# Designing an antibody Fv against a cytochrome c oxidase subunit

The target was a cytochrome c oxidase subunit from Pancrustacea.

Target sequence: MSPSVDSKEEIQFRTAPFDPRFPNTNQTRYCYTSFLDYHRCQKARGTDYEPCQYFKRVYTSMCPNAWVEKWNTQIEEGTFAGKI

Starting Fv, numbered sequentially along each chain: VH: EVQLVESGGGLVQPGGSLRLSCAASGFTYGLPEMNWVRQAPGKGLEWVGEIDNFLGVITTHYAESVKGRFTISRDDSKNSLYLQMNSLKTEDTAVYYCARLVDDGFYYDDEYYNEFPWGQGTTVTVSS VL: DIVMTQTPLSLSVTPGQPASISCKSSQSLEVVEAANFLNWVLQKPGQSPQRLIYEASNRVSGVPDRFSGSGSGTDFTLKISRVEAEDVGVYYCMQDLNYVTFGQGTKLEIK

Computed backbone of the complex, before any changes:
């Protein structure tokens, strides 16, 4: 598998990658916000819009797998509380 | 330092219209998700609505009490936020604030998660 | 919309005595285990609102340790262990899980 976001068309985002030098970051909130933004990006730009994968890389790095599984199940079941 | 300055408040009769502005400065990466909040005399804070610019798509959401009458807009090139209020009612009498209420959980070197900027407010009075 | 209900709406406290404010939400604010998107906000007379507590129990930097937040799910509490004159104002709970809503506010006065 090759990285799908290594192209010159990478989206320019404000959000910085995780950086352990700044431990005051609210990692739970950042994880959750990145999960929302992945889905908002796909809704806004389509599921084939490769730059949305930036958000997926962020939440995959920041979120425990169990949280992501729970949220994905909630989305599938129509019970997810977040704004997407 | 983030600063927010509201303007455009005044006296208007029921059924009238008014447009409020919010001038922002100090946001390192441009305007984030922004909110309007109001406070009627002697009453509590009431969220009015939010506006965001997500990947070039402007999204808005409104409290039920103002939906269909109020419109939030933004001009990112001017770091400005607007509230167009139509079909005003006496119940809309309040001090109106623009504010950043929600953060994304990430704190840059010179920006802290506890950034909770509010303007000083602009007063709207709706009366006969 | 998520409705936030505060009790009491008014509180008159002798200086040095504790105070406690309750907030209930119409839906759970617990995003994941132990993470609740509930804030406590203080508006002092003539001032802009300030955040005291985020995620139910985390004190904002600079907020005195006599303020503490607790609770999860739908039930939350703000406690002030020893009320001081500078604590007067209106306290709001504010959810930021799905857009924003405020409680009605609790006015704290010194008697």
């Amino acid at each position: 598998m090759s990285p799908s976001v290594d192209s010159k068309e990478e989206i320019q985002f404000r959000t910085a990658p995780f950086d352990p030098r700044f431990p005051n970051t609210n990692q739970t909130r950042y994880c959750y916000t990145s999960f929302l933004d992945y889905h908002r990006c796909q809704k806004a730009r389509g599921t084939d819009y490769e730059p949305c994968q930036y958000f997926k890389r962020v939440y995959t790095s920041m979120c425990p797998n169990a949280w992501v599984e729970k949220w994905n199940t909630q989305i599938e079941e129509g019970t997810f509380a977040g704004k997407i | 330092e983030v600063q927010l300055v509201e303007s455009g408040g005044g006296l208007v009769q029921p059924g009238g219209s008014l447009r409020l502005s919010c001038a922002a400065s100090g946001f390192t990466y441009g305007l984030p998700e922004m909110n309007w909040v109001r406070q009627a005399p002697g009453k509590g804070l009431e969220w009015v609505g939010e506006i965001d610019n997500f990947l070039g798509v402007i999204t808005t959401h409104y409290a039920e009490s103002v939906k269909g009458r109020f419109t939030i807009s933004r001009d990112d090139s001017k770091n400005s936020l607007y509230l167009q209020m139509n079909s005003l009612k006496t119940e809309d009498t309040a001090v109106y604030y623009c504010a950043r209420l929600v953060d994304d959980g990430f704190y840059y070197d010179d920006e802290y998660y506890n950034e909770f900027p509010w303007g000083q407010g602009t007063t709207v009075t709706v009366s006969s | 919309d998520i409705v936030m209900t505060q009790t009491p709406l008014s509180l008159s406290v002798t200086p040095g005595q504790p105070a406690s404010i309750s907030c209930k939400s119409s839906q759970s604010l617990e995003v994941v285990e132990a993470a609740n998107f509930l804030n406590w906000v203080l508006q002092k007379p003539g001032q802009s609102p300030q955040r005291l507590i985020y995620e139910a129990s985390n004190r904002v930097s600079g907020v005195p340790d006599r303020f503490s937040g607790s609770g999860s799910g739908t039930d939350f509490t703000l406690k002030i262990s020893r009320v001081e004159a500078e604590d007067v104002g209106v306290y709001y709970c504010m959810q930021d899980l799905n857009y924003v809503t405020f409680g009605q506010g609790t006015k704290l006065e010194i008697k």

All structures and binding effects here are computed predictions, not measurements.

## The heavy chain's CDR-H3 and CDR-H1

The first design made heavy Tyr107→Gln in CDR-H3, replacing a ring that rested against target Thr25 and Asn26. Predicted affinity showed no real departure from the running best, the starting Fv. Glutamine met target Phe22, Asn24 and Thr25 and hydrogen-bonded to the backbone of the latter two. Those bonds may only have compensated for the lost ring, and the mutation was not kept.

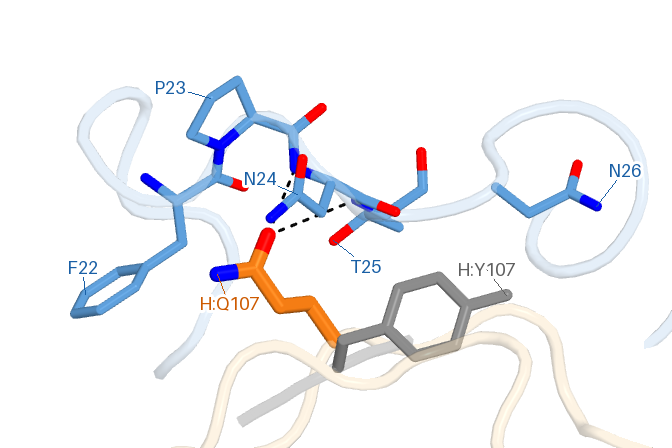
Heavy Tyr107→Gln, with the old side chain in gray, the new one in orange and target Phe22 through Asn26 in blue. Throughout, dashed lines are the polar contacts of just the one model drawn; the text counts only contacts that most of the models share.

Heavy Tyr107→Thr put a shorter, branched side chain in place of the same ring. This variant probably bound about as strongly as the start. Threonine only grazed target Phe22, Asn24 and Thr25, suggesting that close packing here contributed little.

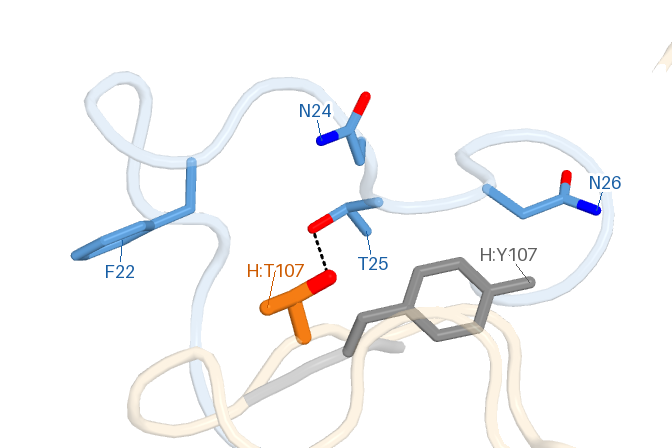
Heavy Tyr107→Thr beside target Phe22, Asn24, Thr25 and Asn26.

Next door, heavy Phe106→Asn exchanged a ring touching target Ala16 and Tyr30 for a small amide. The modelled interaction kept the strength of the running best. Asparagine retained target Tyr30, while heavy Tyr108 picked up target Ala16 and heavy Val57 reached target Ala44, perhaps offsetting the loss.

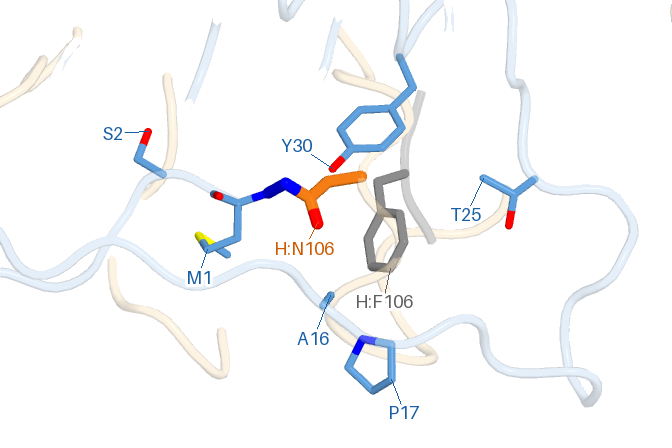
Heavy Phe106→Asn near target Ala16, Pro17 and Tyr30.

In CDR-H1, heavy Tyr29→Asp introduced an acid where tyrosine had leaned on target Arg14. Predicted binding stayed put. No salt bridge formed, and aspartate merely brushed target Met1. Elsewhere, heavy Val57 met target Ala44 and light Val31 gained a backbone hydrogen bond to target Trp71, possibly compensating.

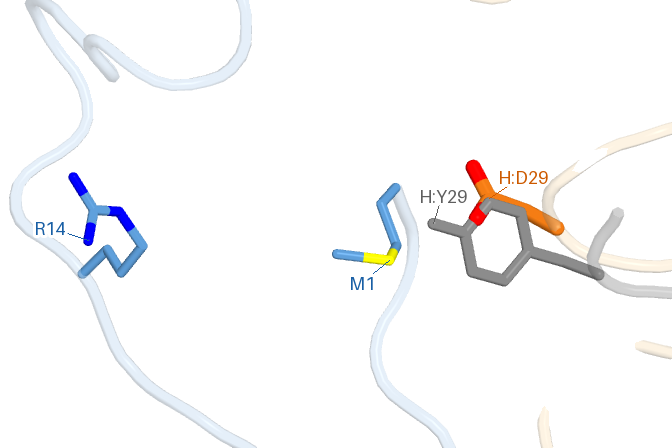
Heavy Tyr29→Asp with target Met1 and Arg14.

Heavy Asp109→Pro placed a backbone-restricting residue in CDR-H3, where aspartate had scarcely reached target Phe22. The model suggested that this left affinity where it was. Proline met target Asn26 in a shifted pose, and heavy Leu55 and Val57 reached target Arg45 and Ala44. Losses may have cancelled these gains: heavy Phe54 left target Phe55, heavy Tyr107 left target Asn26, and light Asp96 lost its salt bridge to target Arg29.

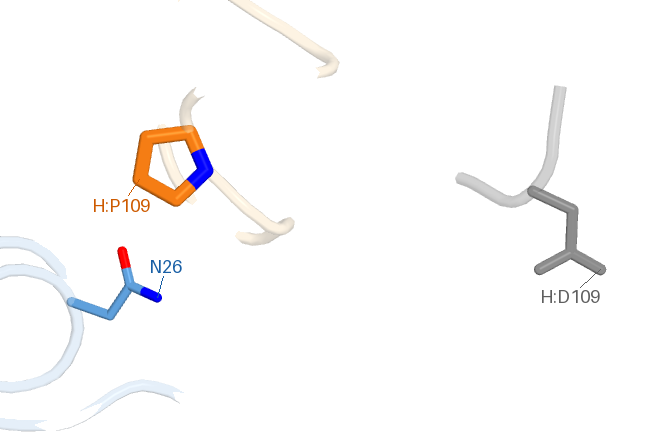
Heavy Asp109→Pro near target Asn26, with the old binder overlaid on the new pose.

Heavy Tyr113→Ala removed a CDR-H3 ring that had no consistent target contact. Computed affinity was essentially that of the running best. Alanine made no lasting contact either, so the ring appeared dispensable in this setting.

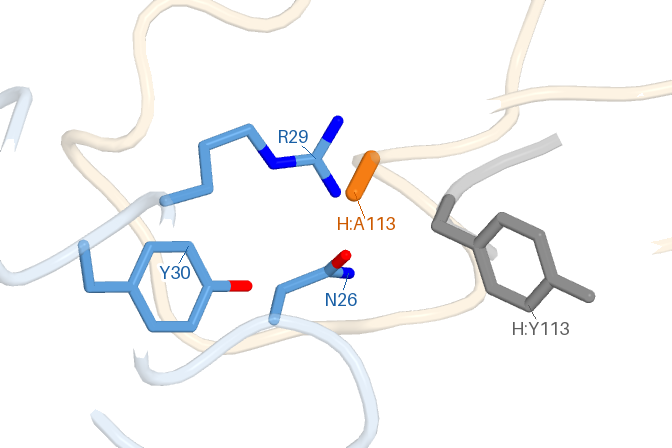
Heavy Tyr113→Ala with target Asn26, Arg29 and Tyr30, the old binder overlaid on the new pose.

Heavy Tyr29→Gln replaced the ring against target Arg14 with a neutral amide. The variant probably bound as strongly as the start, which remained the running best. The pose shifted, glutamine only skimmed that arginine, and light Val31 again gained its backbone hydrogen bond to target Trp71. The aromatic contact seemed replaceable.

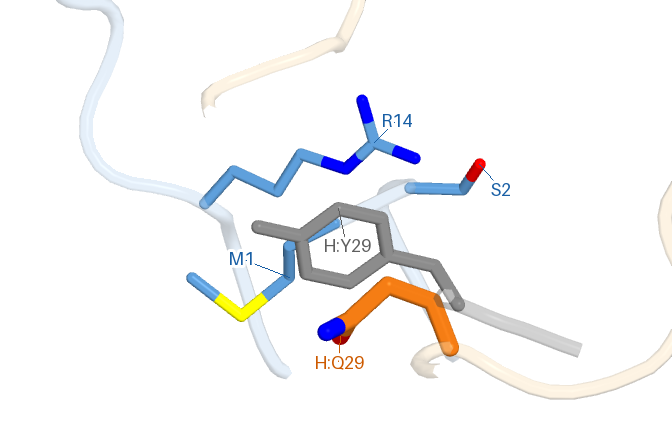
Heavy Tyr29→Gln with target Met1, Ser2 and Arg14.

## Around target Asn26 and Arg14

In CDR-L2, light Glu55→His changed an acid that hydrogen-bonded to target Asn26. The predicted interaction held its strength. In a shifted pose, histidine lay against target Arg29 and heavy Val57 touched target Ala44, plausibly an even trade of a hydrogen bond for packing.

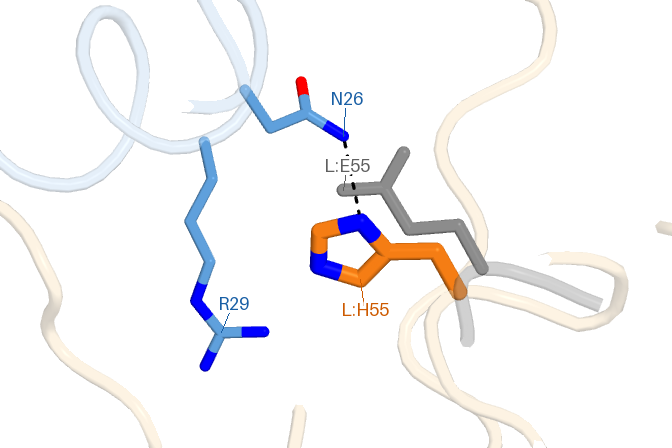
Light Glu55→His beside target Asn26 and Arg29.

Heavy Tyr113→Ser put a small hydroxyl where tyrosine had no stable hold on the target. Expected binding stayed level. Serine likewise found no partner, while heavy Tyr107 lost target Asn26 and light Leu97 lost target Tyr32, hinting that neither contact was critical.

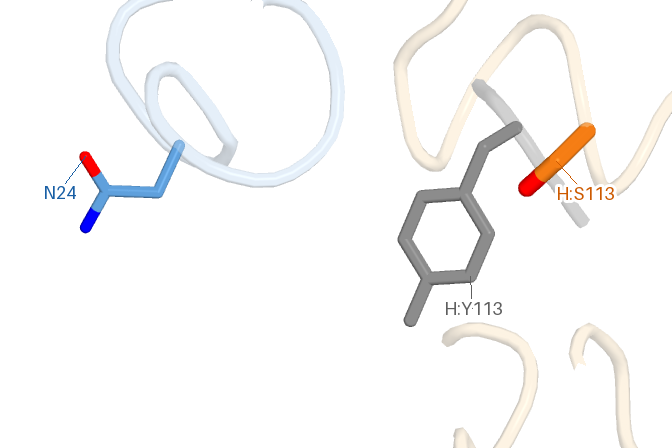
Heavy Tyr113→Ser with target Asn24.

Heavy Tyr29→Glu substituted a longer acid for the ring beside target Arg14. Modelling left affinity about where it had been. Glutamate made no persistent contact, so a nearby opposite charge was apparently not enough to secure a salt bridge. Heavy Asp110 hydrogen-bonded to target Asn24 and the light Val31 backbone to target Trp71, while heavy Tyr107 left target Asn26.

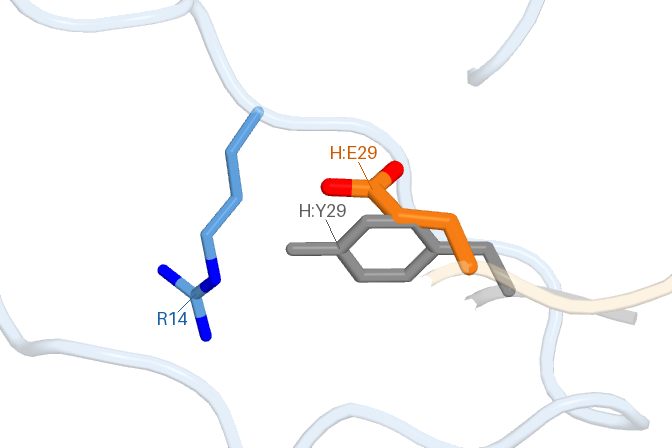
Heavy Tyr29→Glu with target Arg14.

## CDR-H3 at target Tyr30 and Thr33

Still on the starting sequence, heavy Phe106→Leu swapped the ring contacting target Ala16 and Tyr30 for an aliphatic side chain. Predicted affinity did not depart from the running best. Leucine nestled against target Phe22 and Tyr30, apparently an adequate substitute. Heavy Tyr29 also reached target Arg21 and Phe22, and heavy Tyr107 formed a backbone-to-backbone hydrogen bond with target Asn24.

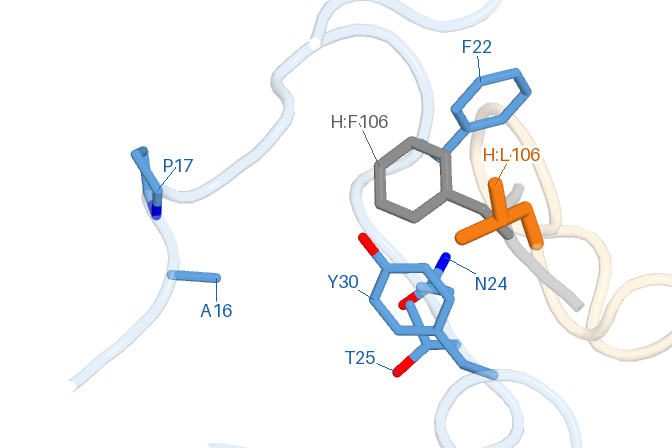
Heavy Phe106→Leu among target Ala16, Phe22 and Tyr30.

Heavy Phe106→Val replaced the same ring with a still smaller hydrophobic group. This variant probably bound just as well. Valine kept only the contact with target Tyr30, suggesting that reaching target Ala16 was optional.

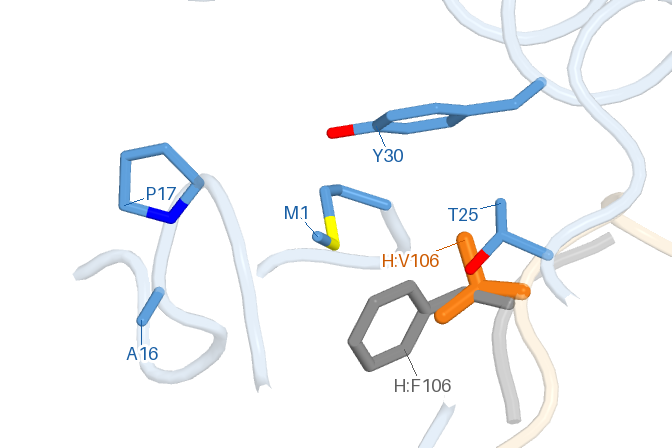
Heavy Phe106→Val near target Ala16, Pro17 and Tyr30.

Heavy Asp104→Tyr brought a bulky ring to where aspartate had sat against target Thr33. The computed interaction was about as strong as before. Tyrosine found no regular partner, and the pose shifted. Heavy Leu55 and Val57 gained target Arg45 and Ala44, while heavy Phe54, heavy Tyr107 and light Leu97 lost target Phe55, Asn26 and Tyr32, respectively. The rearrangement may simply have balanced out.

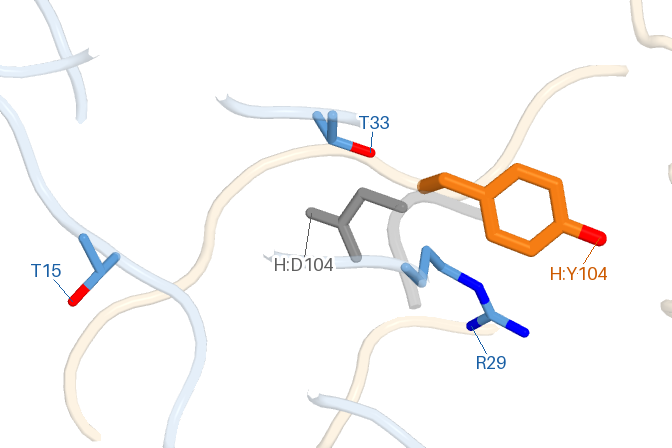
Heavy Asp104→Tyr with target Thr15, Arg29 and Thr33.

Heavy Phe106→Gln exchanged the ring on target Ala16 and Tyr30 for a flexible amide. Predicted binding did not move, and the start remained the running best. Glutamine turned to target Thr15, heavy Tyr29 picked up target Ala16, and heavy Tyr107 lost target Asn26. Even the contact with target Tyr30 therefore seemed replaceable.

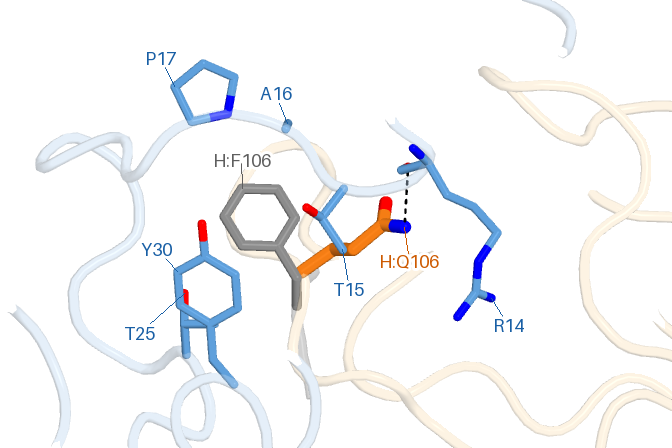
Heavy Phe106→Gln near target Thr15, Ala16 and Tyr30.

## The light chain's CDR-L3 and CDR-L1

In CDR-L3, light Asn98→Ser shortened a residue that lightly brushed target Ala81 and Lys83. The model suggested higher affinity than before, and this design became the running best. Serine hydrogen-bonded to the backbone of target Ala81, so its compact hydroxyl may have suited this loop better than the amide did. Heavy Glu50 also settled against target Lys83, and light Val31 gained its backbone bond to target Trp71, although that bond had appeared earlier without a predicted benefit.

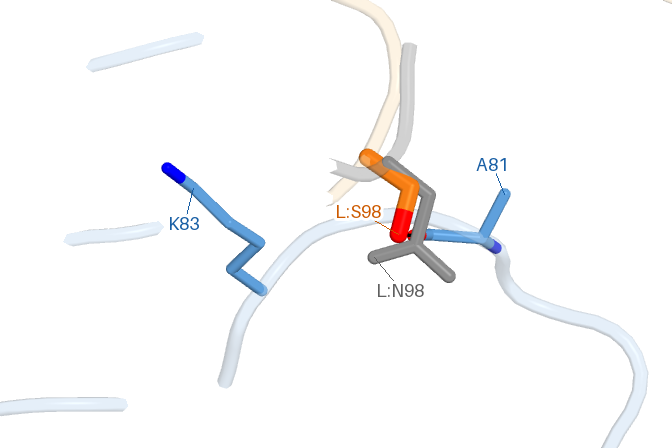
Light Asn98→Ser beside target Ala81 and Lys83.

With that serine carried forward, light Ala35→Leu enlarged a CDR-L1 side chain that had only just reached target Thr28. Predicted affinity improved over the running best, and the mutation was kept. Leucine lay across target Thr28, Arg29 and Tyr32, probably burying helix surface that a methyl group could not cover.

The pose shifted as well. Light Glu55 formed a salt bridge with target Arg29, and heavy Phe106 met target Thr33 and Phe55. The contacts gained in the previous design disappeared, including the serine's hydrogen bond, so the benefit may have reflected a reseated interface as well as local packing.

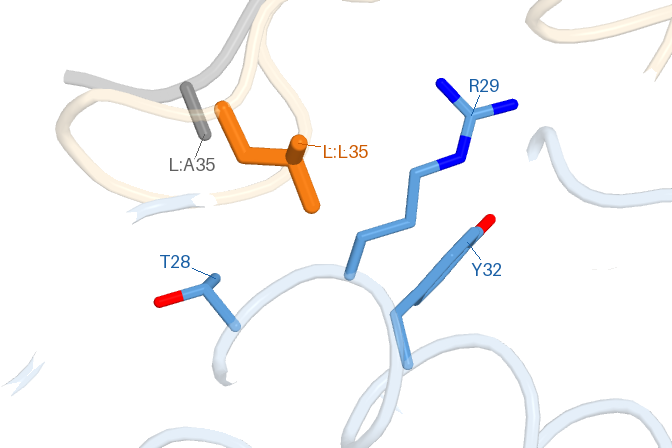
Light Ala35→Leu with target Thr28, Arg29 and Tyr32, the old binder overlaid on the new pose.

## The whole interface

The best design overall carried light Asn98→Ser/Ala35→Leu. It was predicted to bind far better than the start, with moderate confidence in the modelled interface.

Final Fv: VH: EVQLVESGGGLVQPGGSLRLSCAASGFTYGLPEMNWVRQAPGKGLEWVGEIDNFLGVITTHYAESVKGRFTISRDDSKNSLYLQMNSLKTEDTAVYYCARLVDDGFYYDDEYYNEFPWGQGTTVTVSS VL: DIVMTQTPLSLSVTPGQPASISCKSSQSLEVVEALNFLNWVLQKPGQSPQRLIYEASNRVSGVPDRFSGSGSGTDFTLKISRVEAEDVGVYYCMQDLSYVTFGQGTKLEIK

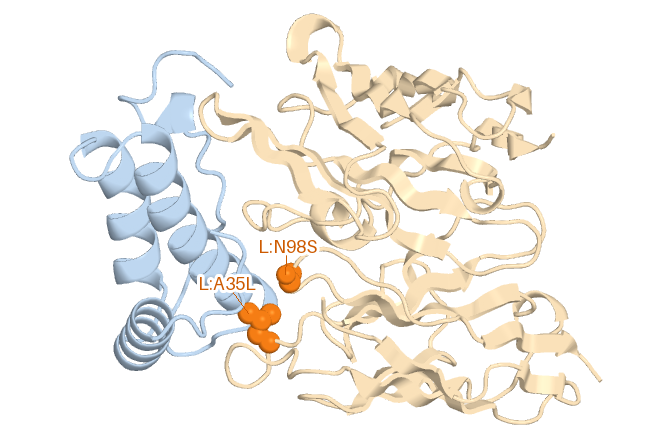
The final complex, with the target in pale blue, the binder in pale orange and the mutated side chains as orange spheres.

The predictions favored a larger hydrophobic side chain, leucine, at light position 35, against target Thr28, Arg29 and Tyr32. They also favored a small polar serine at light position 98, though its contribution was not retested after the pose shifted.

Hydrophobic patches and salt bridges appeared to carry the rest, although most were never mutated. Light Val31, Val32 and Phe37 together covered target Tyr32, Trp67 and Trp71, while heavy Phe54 and Leu55 covered the helix around target Cys41. Acids matched the target's positive charges: light Glu55 and Asp96 at Arg29, heavy Asp52 at Arg40, and heavy Glu33 and Glu50 at Lys83.

No mutation was predicted to be clearly harmful, but those at heavy positions 29, 104, 106, 107, 109 and 113, and histidine at light 55, gained nothing in the starting design. The predictions argued against counting on a nearby charge or bulk without a partner. They favored keeping the acidic partners and fitting light-chain side chains closely to the surface they face.